A phenylalanine sits on a loop of this target, close to a methionine and a proline, offering an antibody a greasy patch to lean on. The target is a SnoaL-like domain-containing protein from Actinomycetes, and the binder was an antibody Fv. Nothing was measured in a lab: every structure and outcome here is a computational prediction.

Target: MTQEELLAVANAYVECYNSDDLATMKTLMSEDVEVTHHNRGVHRIGRDIVFAGKEGAAAVIPDKHFRDRRRIVAFDDVVLIEHTWAATAKADMPGFAKAGESIELELCTVMTIQDGKIVKYDDYG

Starting design: VH: EVQLVESGGGLVRPGRSLRLSCTVSGFTLSFLAISWVRQAPGKGLEWISFISTKQFGGTKEYAASVKGRFTISRDDSKNIAYLQMNSLKTEDTAVYYCTRFANDIDSGGFSYFDDVWGQGTTVTVSS VL: DIQMTQSPSSLSASVGDRVTITCRTSQDIYIFLAWYQQKPGKAPKLLIFDAKVLQTGVPSRFSGSGSGTVFTLTISSLQPEDFAAYYCQQHFFGVTTFGQGTRLEIK

The two are predicted to dock like this:
Amino acid sequence: MTQEELLAVANAYVECYNSDDLATMKTLMSEDVEVTHHNRGVHRIGRDIVFAGKEGAAAVIPDKHFRDRRRIVAFDDVVLIEHTWAATAKADMPGFAKAGESIELELCTVMTIQDGKIVKYDDYG
Amino acid sequence: EVQLVESGGGLVRPGRSLRLSCTVSGFTLSFLAISWVRQAPGKGLEWISFISTKQFGGTKEYAASVKGRFTISRDDSKNIAYLQMNSLKTEDTAVYYCTRFANDIDSGGFSYFDDVWGQGTTVTVSS
Amino acid sequence: DIQMTQSPSSLSASVGDRVTITCRTSQDIYIFLAWYQQKPGKAPKLLIFDAKVLQTGVPSRFSGSGSGTVFTLTISSLQPEDFAAYYCQQHFFGVTTFGQGTRLEIK
């Protein structure tokens, strides 16, 4: 894939995430996608597993989004994004926030993209 | 792989104190939230305390049954979390487990669960 | 606090049986429910989180379902190693709460 094609997939994913378009977001991931949050020890394999919990998140952090993108780079089959993940808690979130408080995470997101689909998703931060 | 090992349990008289340790290996404690869960003989599981990561302020929570008597803490440089148990009562007799309190907030949705458990350490409070 | 009630409190079953355990909550917890297995003398083991997602390494005969206030754990064909205690848990809304447990014994 060209760098332009890689960036298009990564940007589409972020746009769908920010608009809560789960149906389109699923089409951007492979069935056997591997998702890892390295600093949190979270590792999941399979698109169905990755998407299983997303409906519940809308009740607590409906405004979850990526913002303040500082860098996006495509090379080989990879896209790297430096950005902020943010949300406002609608309920107490143990260990994160009280209801009404803002949450922000500074992330480096690395997507491996093959045949127009995300096959590996790595978050650092 | 992440492993948690509890230590410091034993037999104590009511009114005394014990300090439990949860030693973490296979991962850096500074990235983990830690819970303590206990189980009295023949009874079910009872969550008793939680401490978040430094990134989220190191916030501490306690069950009503132990609040004011127990203090959770962490020493990330040593990869050890602690539970200081003061003013022990006979109803505190239990196996005490430390757990990794996992969360997934930014890609797979939003989840909380205790995915790694130690083998437990036994505290017996009797006269 | 959210009240978590499991039913039945105990049951006897044979190898090969289909077993269903129910967890009811006093208020809506959406999908934020986990299931744990505990064998005698051992630490609990996570089976299912977010109501229906199997933890890595858990056999496919285990499944979870439900949302809101009623949740089920199903074992489709009981194996000898499945005789254990089972607990539901929520830790998203307020103080973390476990159900009282269900003992599954061999008939």

H: and L: mark the binder's heavy and light chains, each numbered sequentially; unprefixed residues belong to the target. Each trial mutated the incumbent, the best design so far.

## Trial 1: H:Asp106 and L:Gly94

H:p.Asp106Ser changed a CDR-H3 aspartate that hydrogen-bonded to His37 and lay near Asp123. L:p.Gly94Trp replaced a CDR-L3 glycine that grazed Pro94. Predicted affinity stood above the starting design's, and the pair became the incumbent.

The serine kept the His37 bond and added bonds to Tyr17 and Asp123, while the tryptophan spread along the loop from Asp92 to Lys98. Relief of charge repulsion and extra buried surface may both have helped.

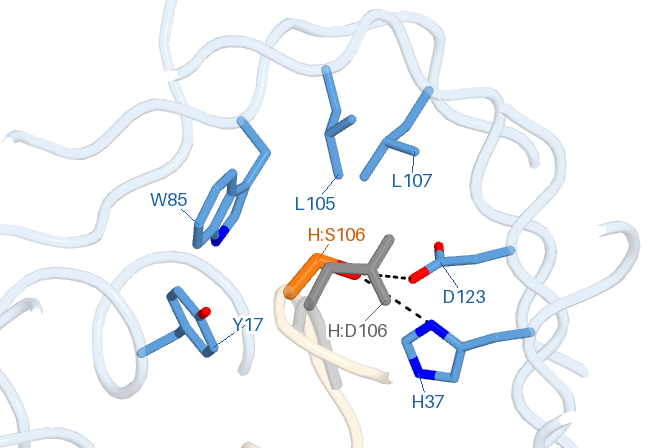
H:p.Asp106Ser near His37 and Asp123, with the old side chain gray, the new one orange and target residues blue. Dashes in these pictures mark polar contacts in a single prediction; the description keeps to bonds found in a majority of the models.

## Trial 2: H:Ser52 and H:Ser106

H:p.Ser52Arg altered a CDR-H2 contact with Gly95, and H:p.Ser106Ile replaced the serine bonded to Tyr17, His37 and Asp123. Together they lowered predicted affinity and were dropped.

The arginine gained a salt bridge with Glu101, but the isoleucine merely rested against His37, Leu105 and Leu107. Losing hydrogen bonds in a partly polar pocket probably outweighed the gain.

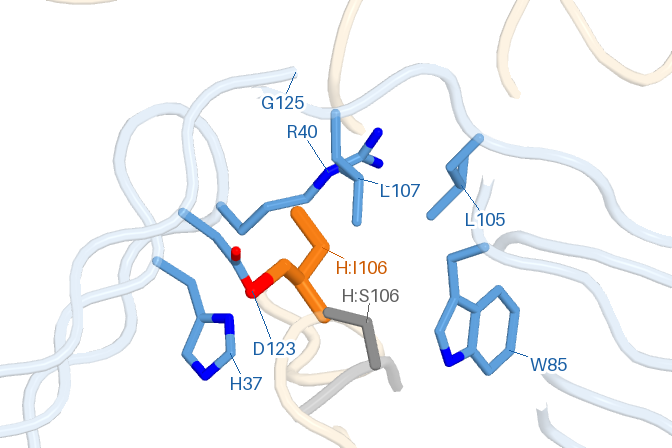
H:p.Ser106Ile beside His37, Leu105, Leu107 and Asp123.

## Trial 3: H:Phe31 and H:Asp104

H:p.Phe31Asn removed a CDR-H1 ring lying against Asn39. H:p.Asp104Tyr replaced a CDR-H3 aspartate that touched Val42, bonded to His37 and paired with Arg44. Incorporating both reduced computed affinity, so the incumbent stayed.

The asparagine found no lasting partner, and the tyrosine kept only Val42. The missing salt bridge was a plausible cost, as was the missing ring.

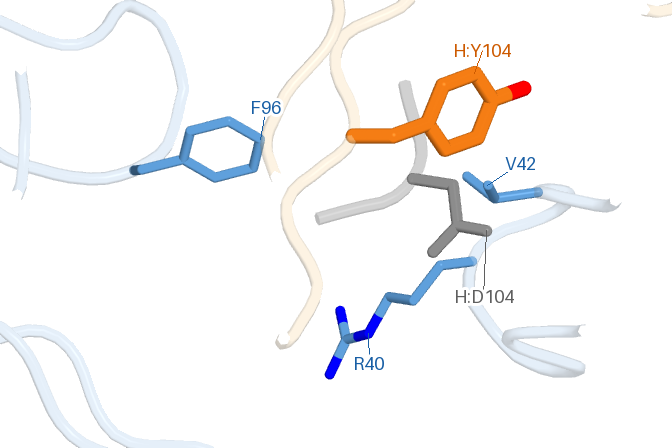
H:p.Asp104Tyr near Arg40, Val42 and Phe96, with the old binder overlaid on the new pose.

## Trial 4: H:Leu32, H:Phe56 and H:Ala102

H:p.Leu32Tyr changed a contact with Asn39 and Arg40, and H:p.Ala102Ile one with Gly41. H:p.Phe56Tyr added a hydroxyl to a CDR-H2 ring nestled against Phe96, Ile103 and Leu105. The modelled binder was probably inferior to the incumbent and was set aside.

H:Tyr56 bonded to Arg40 but left Ile103, while H:Tyr32 and H:Ile102 only brushed the target. The larger side chains seemed to fit poorly around Arg40.

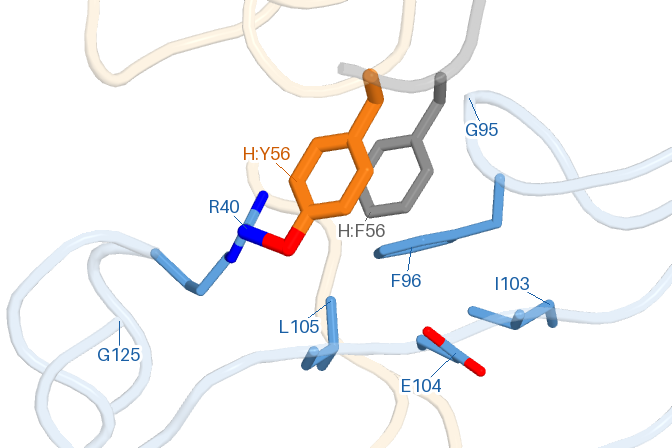
H:p.Phe56Tyr among Arg40, Phe96, Ile103 and Leu105.

## Trial 5: H:Phe56, H:Phe101 and H:Ser107

H:p.Phe56Trp enlarged that same ring, and H:p.Phe101Tyr altered a CDR-H3 contact with Pro94. H:p.Ser107Leu replaced a serine that touched Phe66 and Tyr121 and bonded to Asp123 and Lys54. With these introduced, predicted binding weakened, and none was kept.

The tryptophan retained its neighbours, but the tyrosine nearly lost Pro94. The leucine reached Val35, His37 and Val42 while giving up the Asp123 bond, perhaps leaving that charge poorly satisfied.

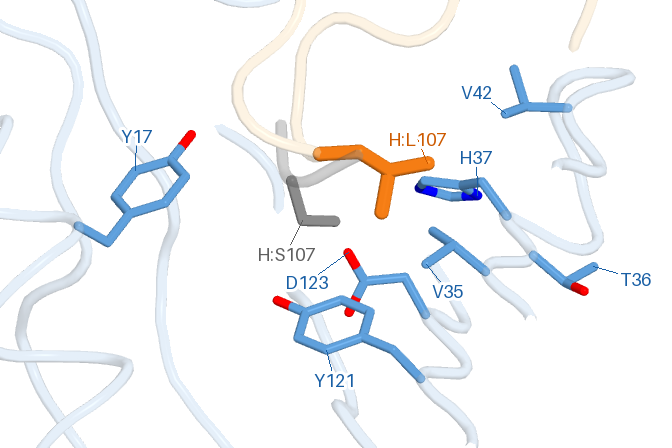
H:p.Ser107Leu beside Val35, His37, Val42 and Asp123.

## Trial 6: H:Phe56, H:Ser106 and H:Tyr112

H:p.Phe56Tyr returned alongside H:p.Ser106Leu, at the hydrogen-bonding serine, and H:p.Tyr112Phe, at a CDR-H3 ring touching Met93, Pro94 and Phe96. This variant was predicted to bind far more loosely than the incumbent and was discarded.

H:Tyr56 again traded Ile103 for Arg40, and H:Phe112 lost Phe96. The leucine pressed against His37 and Asp123 without bonding to either, again suggesting that a greasy side chain did not suit this spot.

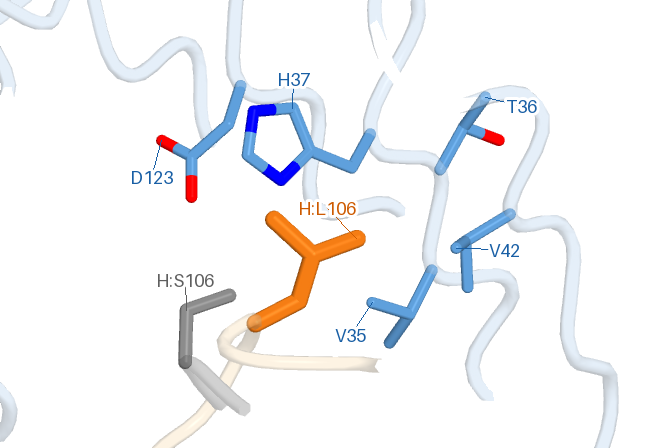
H:p.Ser106Leu near His37 and Asp123, with the old binder overlaid on the new pose.

## Trial 7: H:Ser107, H:Phe110 and L:Ile31

H:p.Ser107Gly removed the side chain near Tyr121 and Asp123. H:p.Phe110Leu trimmed a CDR-H3 residue touching Ala57, Val60, Ile61 and Met93, and L:p.Ile31Thr changed a CDR-L1 contact with Gly56. Computed affinity stood above the incumbent's, and all three were carried forward.

The leucine kept the ring's hydrophobic partners, while the glycine and threonine made only glancing contacts. That did not explain the gain, though less bulk may have let CDR-H3 settle more comfortably.

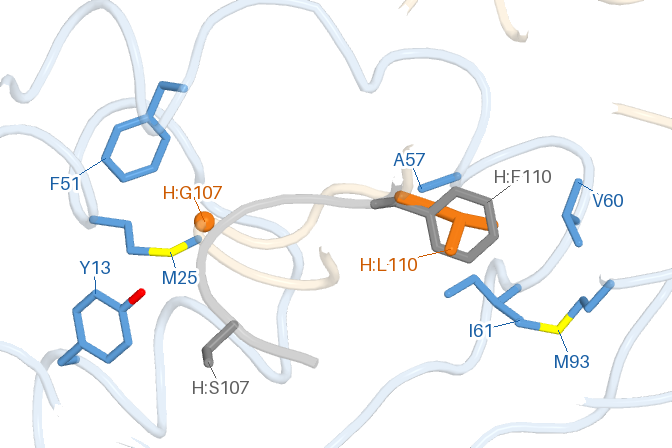
H:p.Phe110Leu and H:p.Ser107Gly with Tyr13, Phe51, Ala57, Val60, Ile61 and Met93.

## Trial 8: H:Ile105 and L:Tyr30

H:p.Ile105Phe enlarged a CDR-H3 contact with Trp85, and L:p.Tyr30Ile replaced a CDR-L1 ring against Ala59. They left predicted affinity essentially unchanged and were not kept.

The phenylalanine additionally reached Met93, Phe96, Ile103 and Leu105, while the isoleucine shifted to Glu55. Either the extra packing added little or the two changes cancelled.

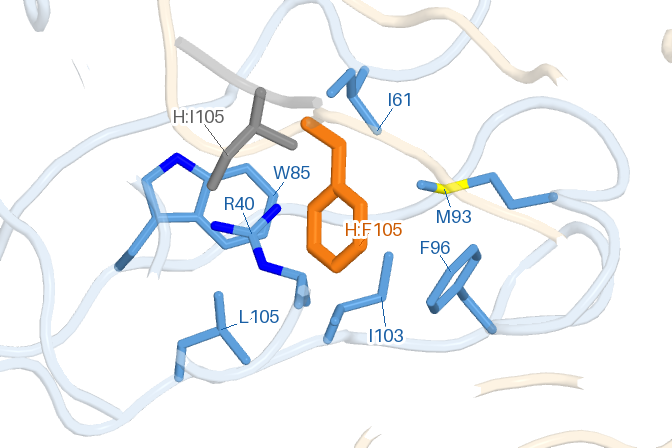
H:p.Ile105Phe among Trp85, Met93, Phe96, Ile103 and Leu105.

## Trial 9: H:Tyr112 and L:Tyr30

H:p.Tyr112Phe took the hydroxyl from a ring now touching Pro94, and L:p.Tyr30Gly deleted the side chain against Ala59. Incorporating them reduced modelled affinity, so the incumbent held.

The phenylalanine added Met93 and Phe96, but the glycine made no stable contact. The lost Ala59 packing or the lost hydroxyl could have been responsible.

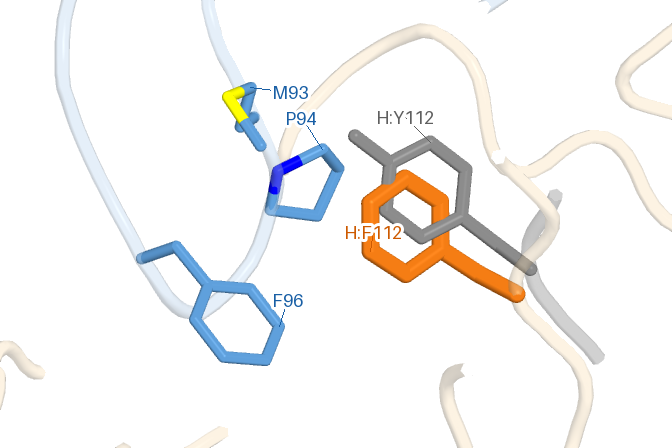
H:p.Tyr112Phe against Met93, Pro94 and Phe96.

## Trial 10: L:Tyr30 and L:Val53

L:p.Tyr30Phe revisited the Ala59 contact, while L:p.Val53Asn changed a CDR-L2 residue touching Ile49 and Ala52. The binder was predicted to be on par with the incumbent, which stayed.

Both replacements kept their predecessors' partners, suggesting that this helical surface tolerated modest changes in polarity.

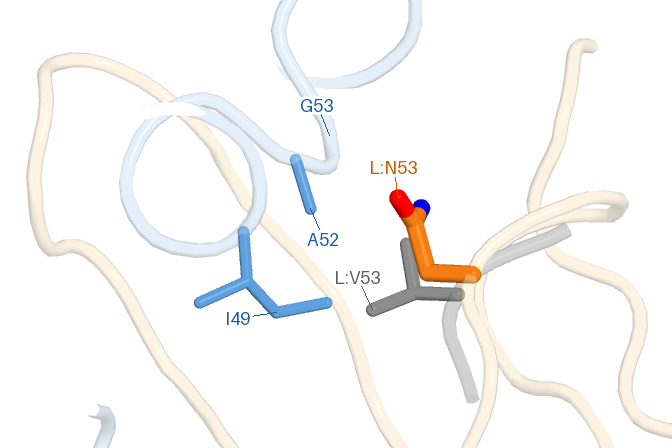
L:p.Val53Asn beside Ile49, Ala52 and Gly53.

## Trial 11: H:Phe31, H:Asn103 and H:Leu110

H:p.Phe31Val shrank the ring against Asn39. H:p.Asn103His replaced a CDR-H3 residue that bonded to Arg40 and touched Phe96, and H:p.Leu110Phe restored the original ring by Val60 and Ile61. With these introduced, computed binding weakened, and they were dropped.

The valine kept Asn39, and the histidine kept Phe96 but lost the Arg40 bond. The phenylalanine retained the leucine's hydrophobic partners and added a backbone bond to Ala52. The result fitted a preference for leucine there without isolating it.

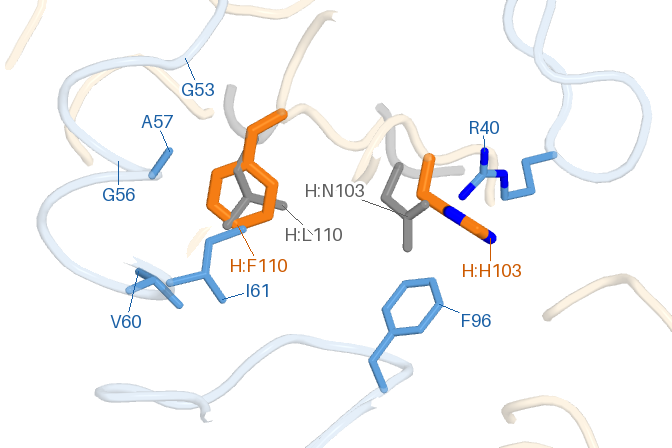
H:p.Leu110Phe and H:p.Asn103His with Arg40, Ala57, Val60, Ile61 and Phe96.

## Trial 12: H:Phe31 and H:Tyr112

H:p.Phe31Trp and H:p.Tyr112Trp enlarged the rings against Asn39 and Pro94, respectively. The variant was predicted to bind more loosely than the incumbent and went no further.

H:Trp31 added Gly125, while H:Trp112 exchanged Pro94 for Met93 and Phe96. Light-chain contacts with Val60 and Ala52 disappeared, so the bulk may have nudged the binder aside.

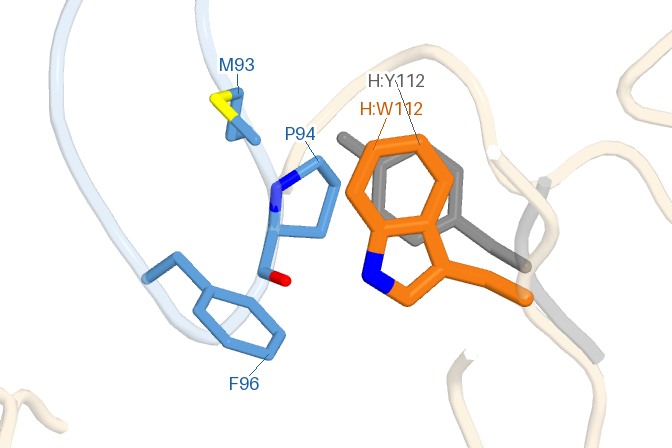
H:p.Tyr112Trp near Met93, Pro94 and Phe96.

## Trial 13: H:Gln55, H:Ala102 and H:Asn103

H:p.Gln55Arg changed a CDR-H2 residue skimming Glu104 and Leu105. H:p.Ala102Leu extended an alanine that by now had no steady partner, and H:p.Asn103Val replaced the asparagine between Arg40 and Phe96. Predicted affinity stood above the incumbent's, and this design took over.

The arginine bonded to the backbone of Gly125 despite the like charge of nearby Arg40. The leucine reached Gly41, and the valine kept Phe96 without the Arg40 bond. That bond thus appeared dispensable, and a nonpolar neighbour may have suited Phe96.

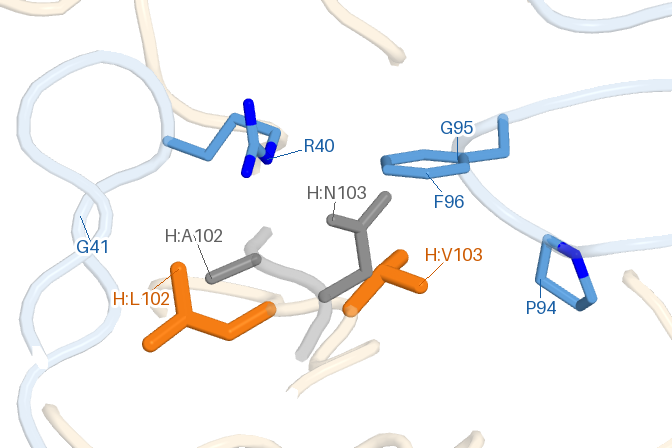
H:p.Asn103Val and H:p.Ala102Leu near Arg40, Gly41 and Phe96.

## Trial 14: H:Arg100 and H:Tyr112

H:p.Arg100Lys changed a CDR-H3 residue grazing Gly41, and H:p.Tyr112Phe again altered the ring on Pro94. They lowered computed affinity and were not kept.

The lysine bonded to the backbone of Gly41 and the phenylalanine added Met93, but H:Leu102 slid from Gly41 to Val42, which H:Asp104 lost. The contacts offered no clear cause.

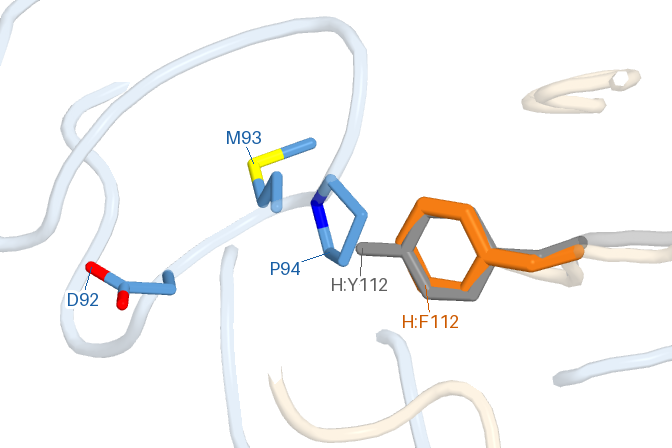
H:p.Tyr112Phe beside Asp92, Met93 and Pro94.

## What the predictions favor

The best design came from trial 13 and combined the mutations of trials 1, 7 and 13. It was predicted to bind far better than the start, with a confidently modelled interface.

Final design: VH: EVQLVESGGGLVRPGRSLRLSCTVSGFTLSFLAISWVRQAPGKGLEWISFISTKRFGGTKEYAASVKGRFTISRDDSKNIAYLQMNSLKTEDTAVYYCTRFLVDISGGGLSYFDDVWGQGTTVTVSS VL: DIQMTQSPSSLSASVGDRVTITCRTSQDIYTFLAWYQQKPGKAPKLLIFDAKVLQTGVPSRFSGSGSGTVFTLTISSLQPEDFAAYYCQQHFFWVTTFGQGTRLEIK

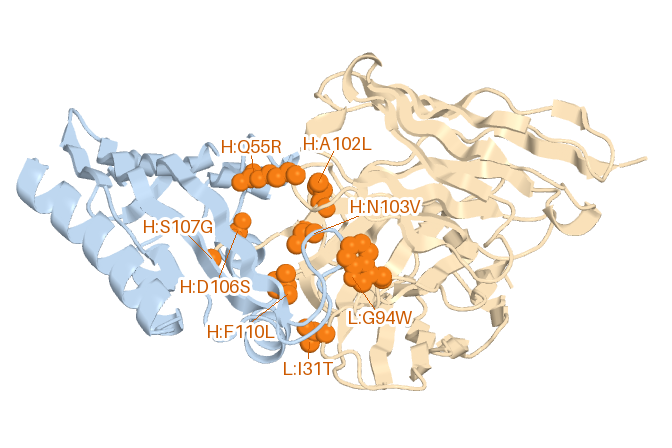
The final complex, with the target pale blue, the binder pale orange and side chains differing from the start as orange spheres.

Mutations always came in groups, so individual preferences remain inferences. The predictions favored covering the Met93 to Phe96 loop with aromatic and aliphatic side chains: L:Trp94, H:Phe56, H:Phe101, H:Val103 and H:Tyr112. They also favored a small hydrogen-bonding serine at H:106 for His37, glycine at H:107, and leucine at H:110 against Val60 and Ile61. H:Asp104 and H:Glu61 supplied opposite charges for Arg44 and Lys98, while H:Leu102 and H:Arg55 reached Gly41 and Gly125.

The predictions argued against an acid or a large hydrophobe at H:106, leucine at H:107, and giving up the Arg44 salt bridge. Every variant replacing H:Phe31, H:Phe56 or H:Tyr112 fell behind or probably did. Extra contacts alone were a poor guide: this target seemed to want nonpolar cover on its loop and small side chains near its polar pocket.